# Redesigning a nanobody against HigA, swap by swap

The target is a HigA family addiction module antidote protein from Pedobacter, or possibly one domain of it.

Target sequence: MKRHNGPHINPGELLRDEVIQERGLTIEEGAILLGISTDELNKIYCGENLITKQIAIKISQVFGGNSELWIRIQNSFLNGATT

Starting nanobody, numbered sequentially rather than by an antibody scheme: QVQLVESGGGLVQAGGSLRLSCAASGRTFNVLAIGWFRQAPGKEREIVGAIRLVDDSLYYADSVRGRVTISRDYAQNTVYLQMNSLKPEDTAVYYCAALELRVVRRGGRRDFYRYWGQGTQVTVSS

Predicted structure:
């Protein structure tokens, strides 16, 4: 799947690459820590499912950071997507 | 450091039930989750389910949906996997694993270490 460059960062890929994989965690470990299924996390990674507010809160509780940032990144991505 | 000991495996007939135990000892204060995994011969290790220790929230893999229950005994520091309606395809070595939070990186970054038990064999005969 072709990735768009620039400010429209896919938030699922950001979670995968910069948060979970960067820590050396498997998708299963990430899912366990977040309290969601591996299937749901994989769908978030590939952009099939959105990061809900509830999931954004879980990300911040587990890994730190600001849950609202995830929603803002996602909104920017969705507004910029032209495919 | 965290130490995990699985027990309760064995031979059971299809349709039967089995309860596995994961006893945790050592430095368990920062263990955030205990998960159950299984590995059948020639297959990759797969998650069965998990419990987050801060709030007891539960996760179950679709492959075992409706057939397993995870519970916890706080006094014994033990997590259980109750398996019902067992099938021959449930035959595997079952492992528990702990995910421990360590704050060892500069900047207060949250890092996570995994620890595995030795595994317990479950064999389901037809």
């Amino acid at each position: 799947m072709k990735r768009h460059n620039g400010p429209h960062i896919n938030p699922g890929e950001l979670l995968r690459d910069e948060v979970i994989q960067e820590r050396g965690l498997t998708i299963e470990e990430g899912a366990i820590l977040l309290g969601i299924s591996t299937d749901e996390l994989n769908k978030i990674y590939c952009g099939e499912n959105l990061i809900t507010k509830q999931i954004a809160i879980k990300i911040s509780q587990v890994f730190g950071g600001n849950s609202e940032l995830w929603i803002r990144i996602q909104n920017s991505f969705l507004n910029g997507a032209t495919t | 450091q965290v130490q995990l000991v699985e027990s309760g495996g064995g031979l059971v007939q299809a349709g039967g039930s089995l309860r596995l135990s994961c006893a945790a000892s050592g430095r368990t204060f920062n263990v955030l989750a205990i998960g159950w995994f299984r590995q059948a011969p020639g297959k990759e290790r797969e998650i069965v389910g998990a419990i987050r220790l801060v709030d007891d929230s539960l996760y179950y893999a679709d492959s075992v949906r409706g057939r397993v229950t995870i519970s916890r005994d706080y006094a014994q520091n033990t997590v259980y996997l109750q398996m019902n309606s067992l099938k021959p395809e449930d035959t595997a070595v079952y492992y528990c694993a702990a995910l421990e939070l360590r704050v060892v990186r500069r900047g207060g970054r949250r890092d996570f270490y995994r620890y595995w038990g030795q595994g317990t064999q479950v064999t389901v005969s037809s």

All structures and effects on binding here are computed, and none has been checked by experiment.

## Round 1: R52V/R110N

The double swap R52V/R110N is predicted to impair binding. In the starting nanobody, R52 in CDR2 hydrogen-bonds to the backbone of target L33, while R110 in CDR3 rests on target F63 and bonds through its own backbone to target R23.

The variant cannot be placed reliably on the target. Valine has no side-chain hydrogen-bond donor and asparagine lacks arginine's reach, so either swap could be responsible. The starting design remains the baseline.

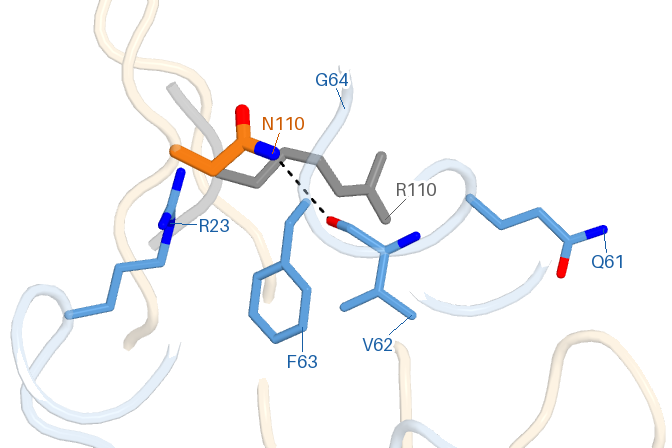
R110N near target R23, V62 and F63, with the old side chain in gray, the new one in orange and the target's residues in blue. Here and below, any dashes link polar atoms that lie close in one sampled model; some don't hold up in repeat predictions, and the text doesn't count them.

## Round 2: L32F

With L32F in CDR1, the modelled interaction gets much stronger. The leucine lies against target L33, and the phenylalanine keeps that contact while also reaching target V62. Its larger ring probably covers this hydrophobic patch more fully.

Elsewhere, nanobody R110 gains a backbone-to-backbone hydrogen bond with target F63, and nanobody F112 lets go of target R23 and L25. L32F enters the baseline.

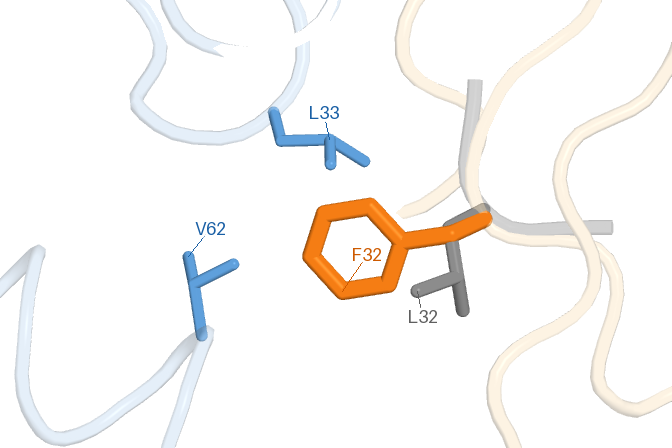
L32F beside target L33 and V62.

## Round 3: V103G

V103G, in CDR3, ranks far lower than the baseline. The valine has no lasting contact with the target, and the variant has no dependable pose, so contacts do not explain the result. Glycine frees the backbone, which may cost the loop a shape it needs. V103 stays.

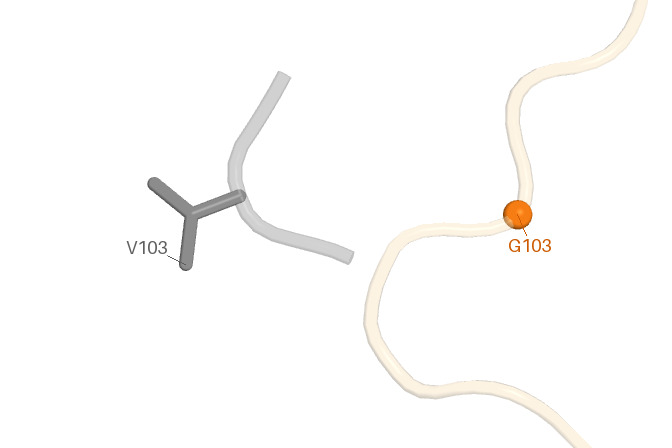
V103G, with the variant overlaid on the earlier design's pose and no target residue near enough to draw.

## Round 4: L101I/Y113F

The CDR3 pair L101I/Y113F is predicted to bind worse. Nanobody L101 only grazes target V62, whereas isoleucine packs against it. Y113 has no consistent partner on the target, and its replacement brushes target I32.

Both look like local gains, but the nanobody also adopts a different pose, and closer contact at the swapped positions need not mean a better overall fit. Neither swap is kept.

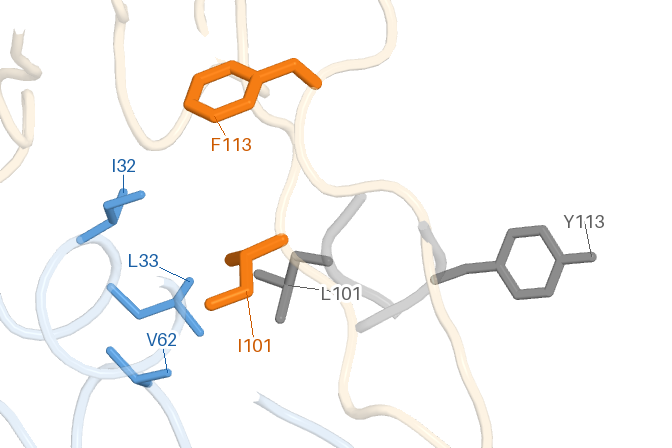
L101I/Y113F with target I32, L33 and V62.

## Round 5: L58T/L101I

The modelled interaction gets weaker with L58T/L101I. Position 58 in CDR2 makes no regular contact with the target as either leucine or threonine, and position 101 only skims target V62 before and after.

Farther away, nanobody R110 gains a hydrogen bond to the backbone of target S60, while framework residue I47 loses contact with target E28. This exchange offers no clear cause for the decline. The baseline is unchanged.

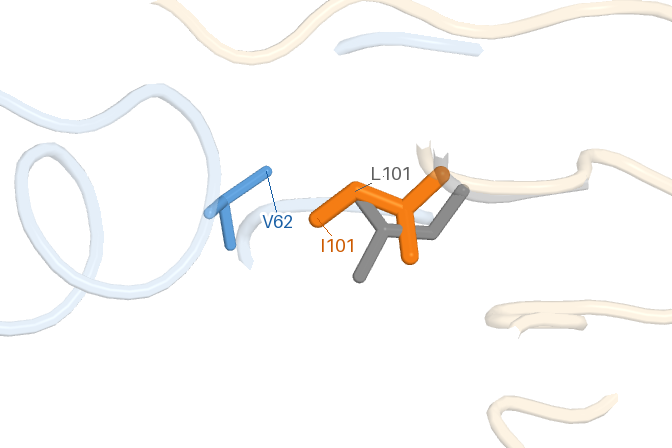
L101I next to target V62.

## Round 6: L99V

L99V is predicted to impair binding severely. In the baseline, this CDR3 leucine sits against target E29 and L33. Valine, one carbon shorter, hardly reaches target L33, and the pose shifts.

Nanobody R52 gains a hydrogen bond to the backbone of target L34, and nanobody F112 picks up target L25 and E29. However, the salt bridge from nanobody R109 to target E22 disappears, as does the backbone bond from nanobody R110 to target R23. Being hydrophobic seems insufficient at position 99, where reach probably matters too. Leucine is retained.

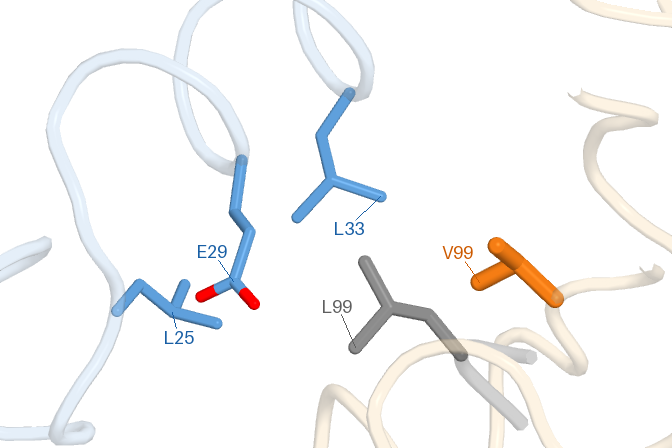
L99V facing target L25, E29 and L33.

## Round 7: E100D/L101I

E100D/L101I ranks far lower. Nanobody E100 has no stable contact with the target and L101 touches target V62 only lightly, yet the variant yields no trustworthy pose.

The contacts leave this unexplained. Shortening an acidic side chain and moving its neighbor's branch point toward the backbone might alter the shape of CDR3, even though both swaps look conservative. Both are dropped.

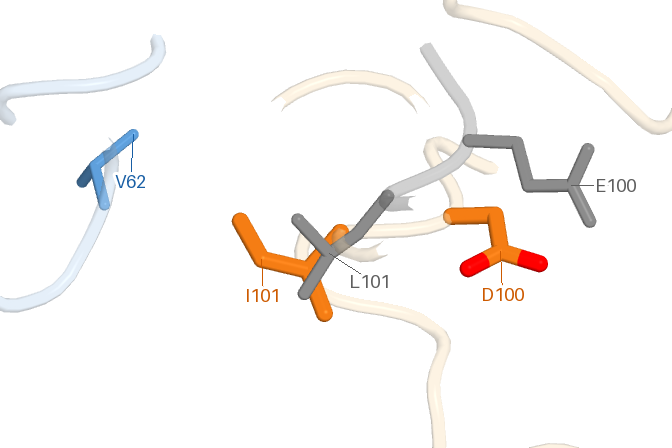
E100D/L101I shown with target V62.

## Round 8: Y59F/R109S

The nanobody carrying Y59F/R109S is predicted to bind much worse. Y59 in CDR2 lies on target I32 and hydrogen-bonds to target T38. Phenylalanine, lacking the hydroxyl, contacts target S37 instead. In CDR3, R109 forms a salt bridge with target E22 and leans on the like-charged target R23, whereas serine holds no contact.

Nanobody R52 also ends up near the positive charge of target K58. The lost polar interactions plausibly hurt, but the two swaps cannot be separated. The baseline stands.

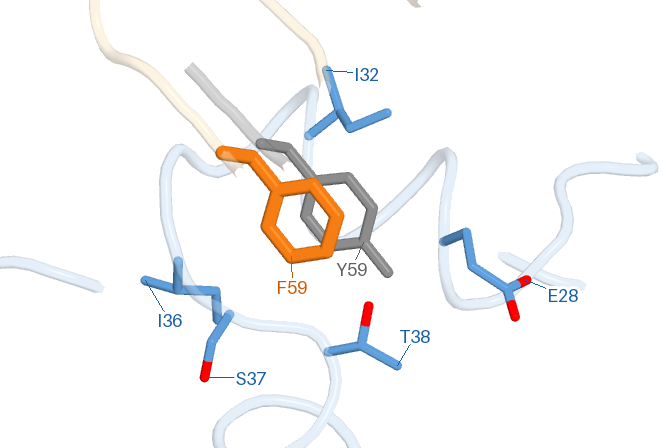
Y59F among target E28, I32, S37 and T38.

## Round 9: A33V/Y113F

A33V/Y113F is predicted to improve binding. Little happens at the swapped sites: position 33 in CDR1 grazes target I32 as either alanine or valine, and F113 makes a faint contact with that residue where tyrosine had no steady one.

The pose shifts, however. Nanobody R52 now lies along target L34 and K58 and hydrogen-bonds to target Q61, while nanobody F32, I47 and A50 leave target L33, E28 and I32, respectively. The benefit may come from this reseating of R52, though neither swap can be credited alone. Both join L32F in the baseline.

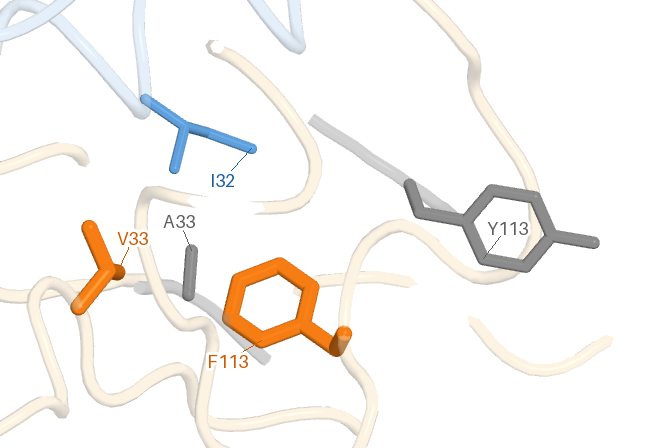
A33V/Y113F near target I32.

## Round 10: R105S

R105S leaves predicted binding essentially unchanged. This CDR3 arginine hydrogen-bonds to the backbone of target Q61 and V62. Serine gives up those bonds and only brushes target R23, while nanobody F112 gains contact with target I32.

The new packing may compensate, or the arginine's bonds may be worth little in competition with water. The baseline keeps R105.

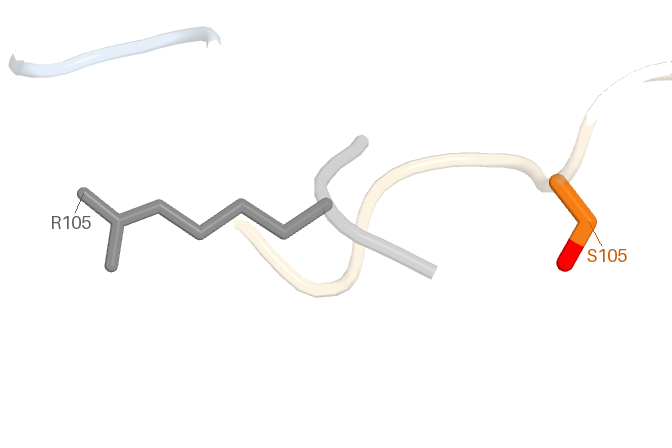
R105S, with the old binder overlaid on the new pose and no target residue close enough to show.

## Round 11: V33M/R52V

With V33M/R52V, the modelled interaction gets far weaker. Nanobody V33 scarcely touches target I32, but R52 is extensively engaged: it hydrogen-bonds to target Q61 and the backbone of target L33, and lies against target L34, G35 and K58.

No reliable pose emerges for the variant. Valine offers neither arginine's length nor its hydrogen bonds, which is a likely cause, although the bulkier methionine could contribute. Neither swap carries forward.

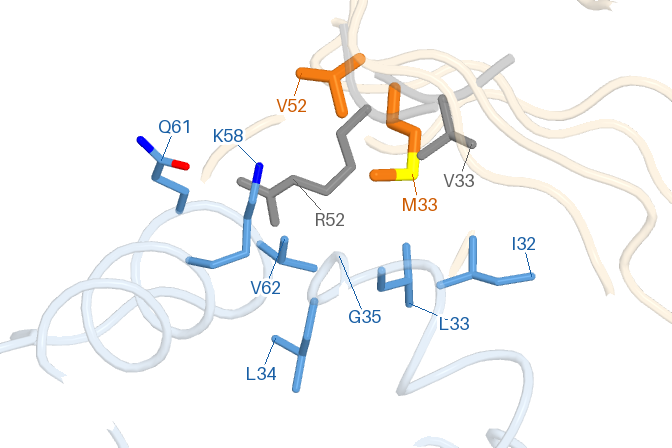
V33M/R52V with target I32, L33, L34, K58 and Q61.

## Round 12: F32Y

F32Y ranks far lower than the baseline. Both rings rest on target V62, so the contacts do not account for the gap.

The only chemical difference is a hydroxyl group. It may be costly to strip of water, or hard to accommodate, beside this hydrophobic patch. Phenylalanine stays.

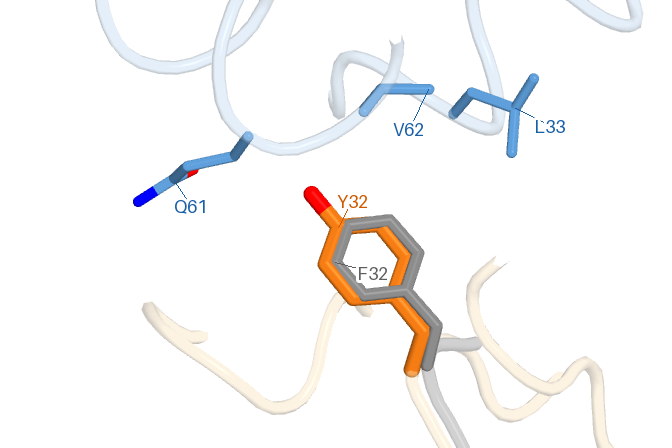
F32Y beside target L33, Q61 and V62.

## Round 13: R52M/G107R

R52M/G107R is predicted to bind far worse. The baseline's R52 bonds to target Q61 and the backbone of target L33, and G107 in CDR3 just touches target R23. The variant's placement is too uncertain to show new contacts.

Methionine keeps much of arginine's length but cannot donate those hydrogen bonds. An arginine at 107 would also bring bulk and positive charge close to target R23. Either could explain the loss, and both swaps are discarded.

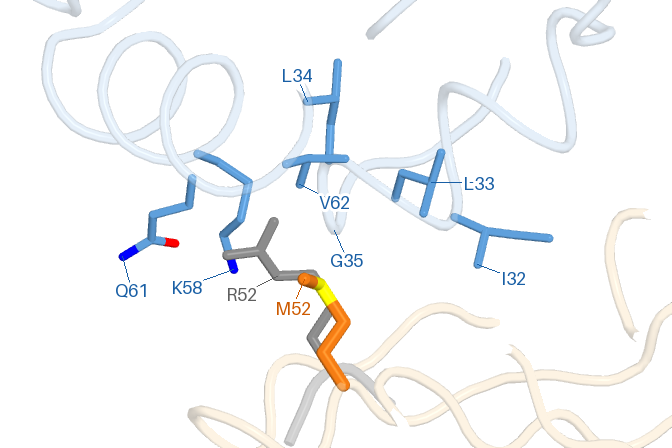
R52M near target L33, L34, G35, K58 and Q61.

## Round 14: F32R

The single swap F32R is predicted to impair binding greatly. It removes the ring that covers target V62, and the nanobody no longer settles into a well-defined pose.

A flexible, charged side chain is probably a poor partner for this nonpolar surface. Taken with the leucine and tyrosine results, this suggests that position 32 suits a large ring without a polar group. F32 remains.

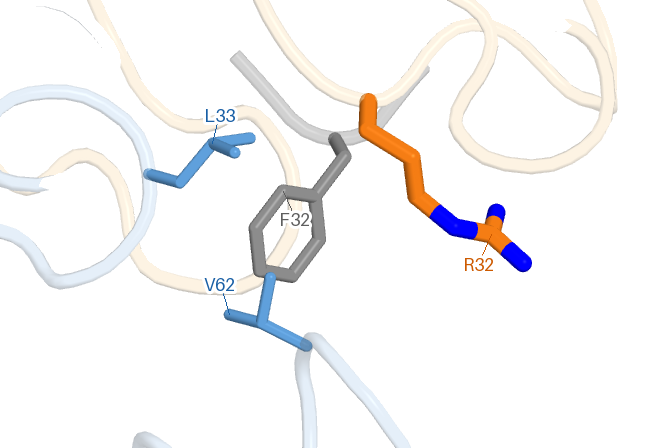
F32R with target L33 and V62.

## Round 15: Y59K/F112L

Y59K/F112L ranks lower. Nanobody Y59 hydrogen-bonds to target E28 and lies across target E28, A31 and I32. Lysine forms a salt bridge with that glutamate and keeps the other packing. In CDR3, leucine at 112 preserves phenylalanine's contacts with target L25 and E29 but loses target L33.

A new salt bridge evidently does not guarantee a gain. Losing the tyrosine ring or the hold on target L33 may outweigh it. The baseline does not change.

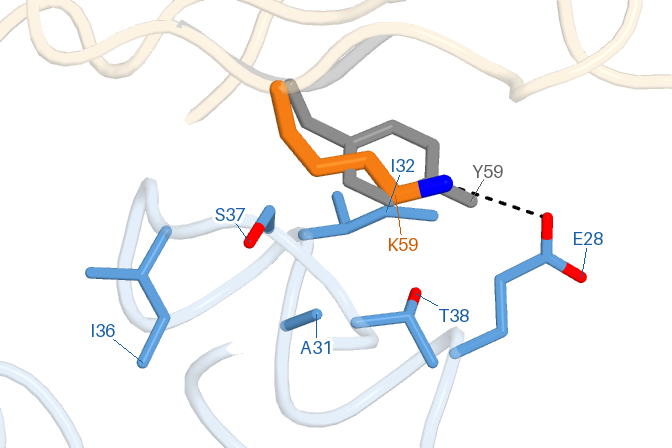
Y59K among target E28, A31, I32 and T38.

## Round 16: F32P/L99F

The modelled interaction gets much weaker with F32P/L99F. Proline at 32 gives up the contact with target V62 and finds no lasting replacement, while position 99 meets target L33 as either leucine or phenylalanine.

The pose shifts, bringing nanobody V33 onto target L33 but taking nanobody S57, Y59 and L101 off target G35, A31 and V62, respectively. Uncovering target V62 is a plausible cause, though proline's rigid backbone or the added bulk at 99 could also matter. Both swaps are set aside.

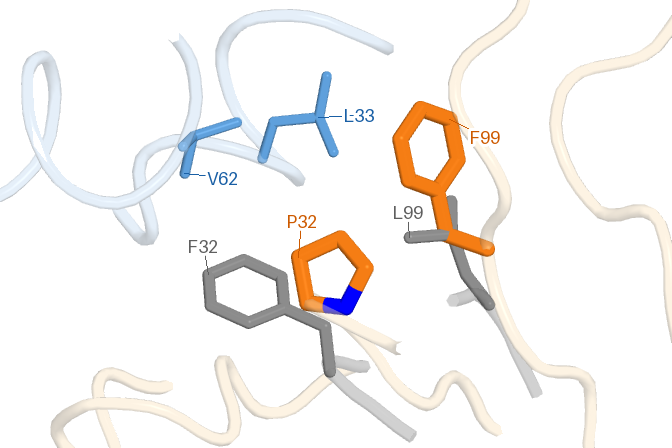
F32P/L99F facing target L33 and V62.

## Round 17: V33Y/Y59W

V33Y/Y59W is predicted to bind much worse. In the baseline, V33 skims target I32, and Y59 fits against target E28, A31 and I32 while hydrogen-bonding to the glutamate.

The variant has no convincing pose. Both swaps enlarge side chains near target I32, so crowding is a reasonable guess, and tryptophan also lacks tyrosine's hydroxyl. The baseline holds.

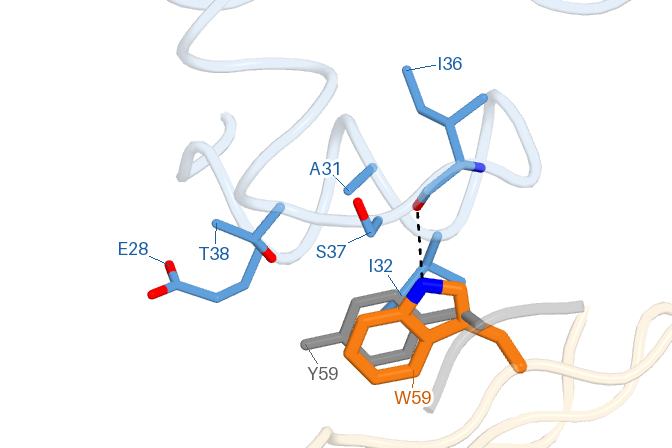
Y59W near target E28, A31, I32 and T38.

## Round 18: V54I/F112I

With V54I/F112I, the nanobody is predicted to bind better. V54 in CDR2 hardly reaches target Q61, whereas the longer isoleucine packs against it. At 112, isoleucine releases target L25 but retains target E29 and L33, the latter being the contact that leucine loses in round 15.

Elsewhere, nanobody I47 regains target E28, R52 adds a hydrogen bond to the backbone of target L34, and Y59 bonds to target T38 again. The gain may reflect a snugger fit across the interface, and each swap's share is unknown. Both enter the baseline.

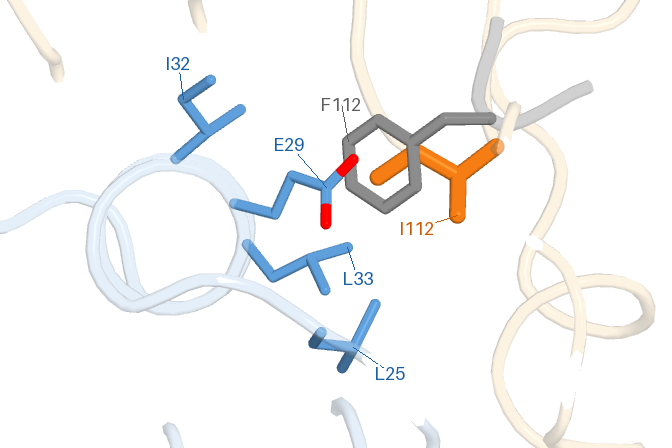
F112I with target L25, E29, I32 and L33.

## Round 19: R52F/G108E

R52F/G108E ranks far lower. Nanobody R52 hydrogen-bonds to target Q61 and the backbone of target L33 and L34, while G108 in CDR3 pairs backbone to backbone with target R23. The variant cannot be positioned with any certainty.

Phenylalanine's side chain cannot supply the arginine's bonds, and glutamate may disfavor a backbone shape that glycine allows, despite the positive charge nearby. Neither swap is adopted.

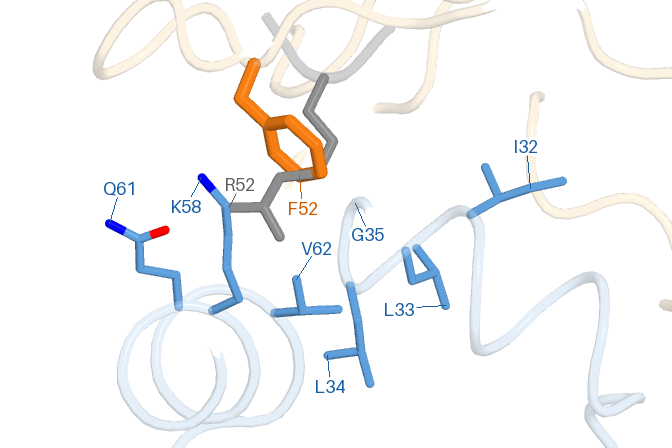
R52F beside target L33, L34, G35, K58 and Q61.

## The resulting nanobody

The best design overall is the baseline from round 18, which carries L32F/A33V/V54I/F112I/Y113F. It is predicted to bind far better than the starting nanobody, and its interface is modelled with confidence.

Final sequence: QVQLVESGGGLVQAGGSLRLSCAASGRTFNVFVIGWFRQAPGKEREIVGAIRLIDDSLYYADSVRGRVTISRDYAQNTVYLQMNSLKPEDTAVYYCAALELRVVRRGGRRDIFRYWGQGTQVTVSS

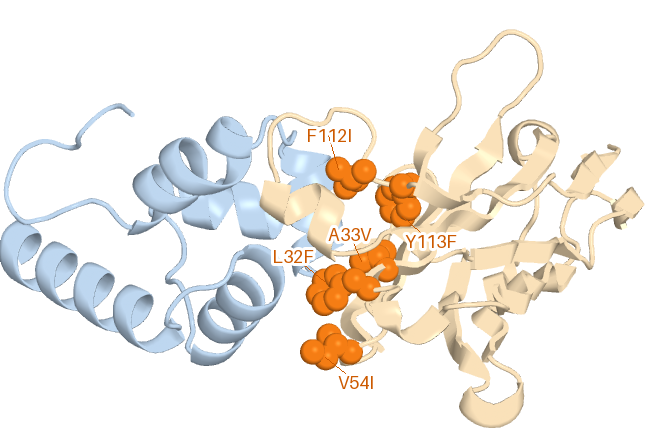
The whole final complex, with the target in pale blue, the nanobody in pale orange and the side chains that differ from the start as orange spheres.

## What this target wants from a binder

The predictions favor well-fitted nonpolar side chains over target L33, V62 and F63, supplied here by nanobody F32, L99, L101, V104 and I112. Single swaps give the clearest evidence: phenylalanine at 32 ranks far above leucine, tyrosine and arginine, and leucine at 99 far above valine. Isoleucines at 54 and 112 are favored as a pair, as are V33 and F113.

Around that patch, the predictions favor side chains that both pack and hydrogen-bond. Nanobody R52 reaches target Q61 and the backbone of target L33 and L34, and nanobody Y59 links target E28 and T38 while covering target A31 and I32. Every variant replacing either ranks lower, although each also carries a second swap.

The predictions argue against polar or charged groups at nanobody position 32, a shorter side chain at 99, and enlarging 33 and 59 together. They also suggest care with CDR3, even where it hardly meets the target: glycine at 103 is strongly disfavored, and every pair that includes L101I or replaces G107 or G108 ranks lower.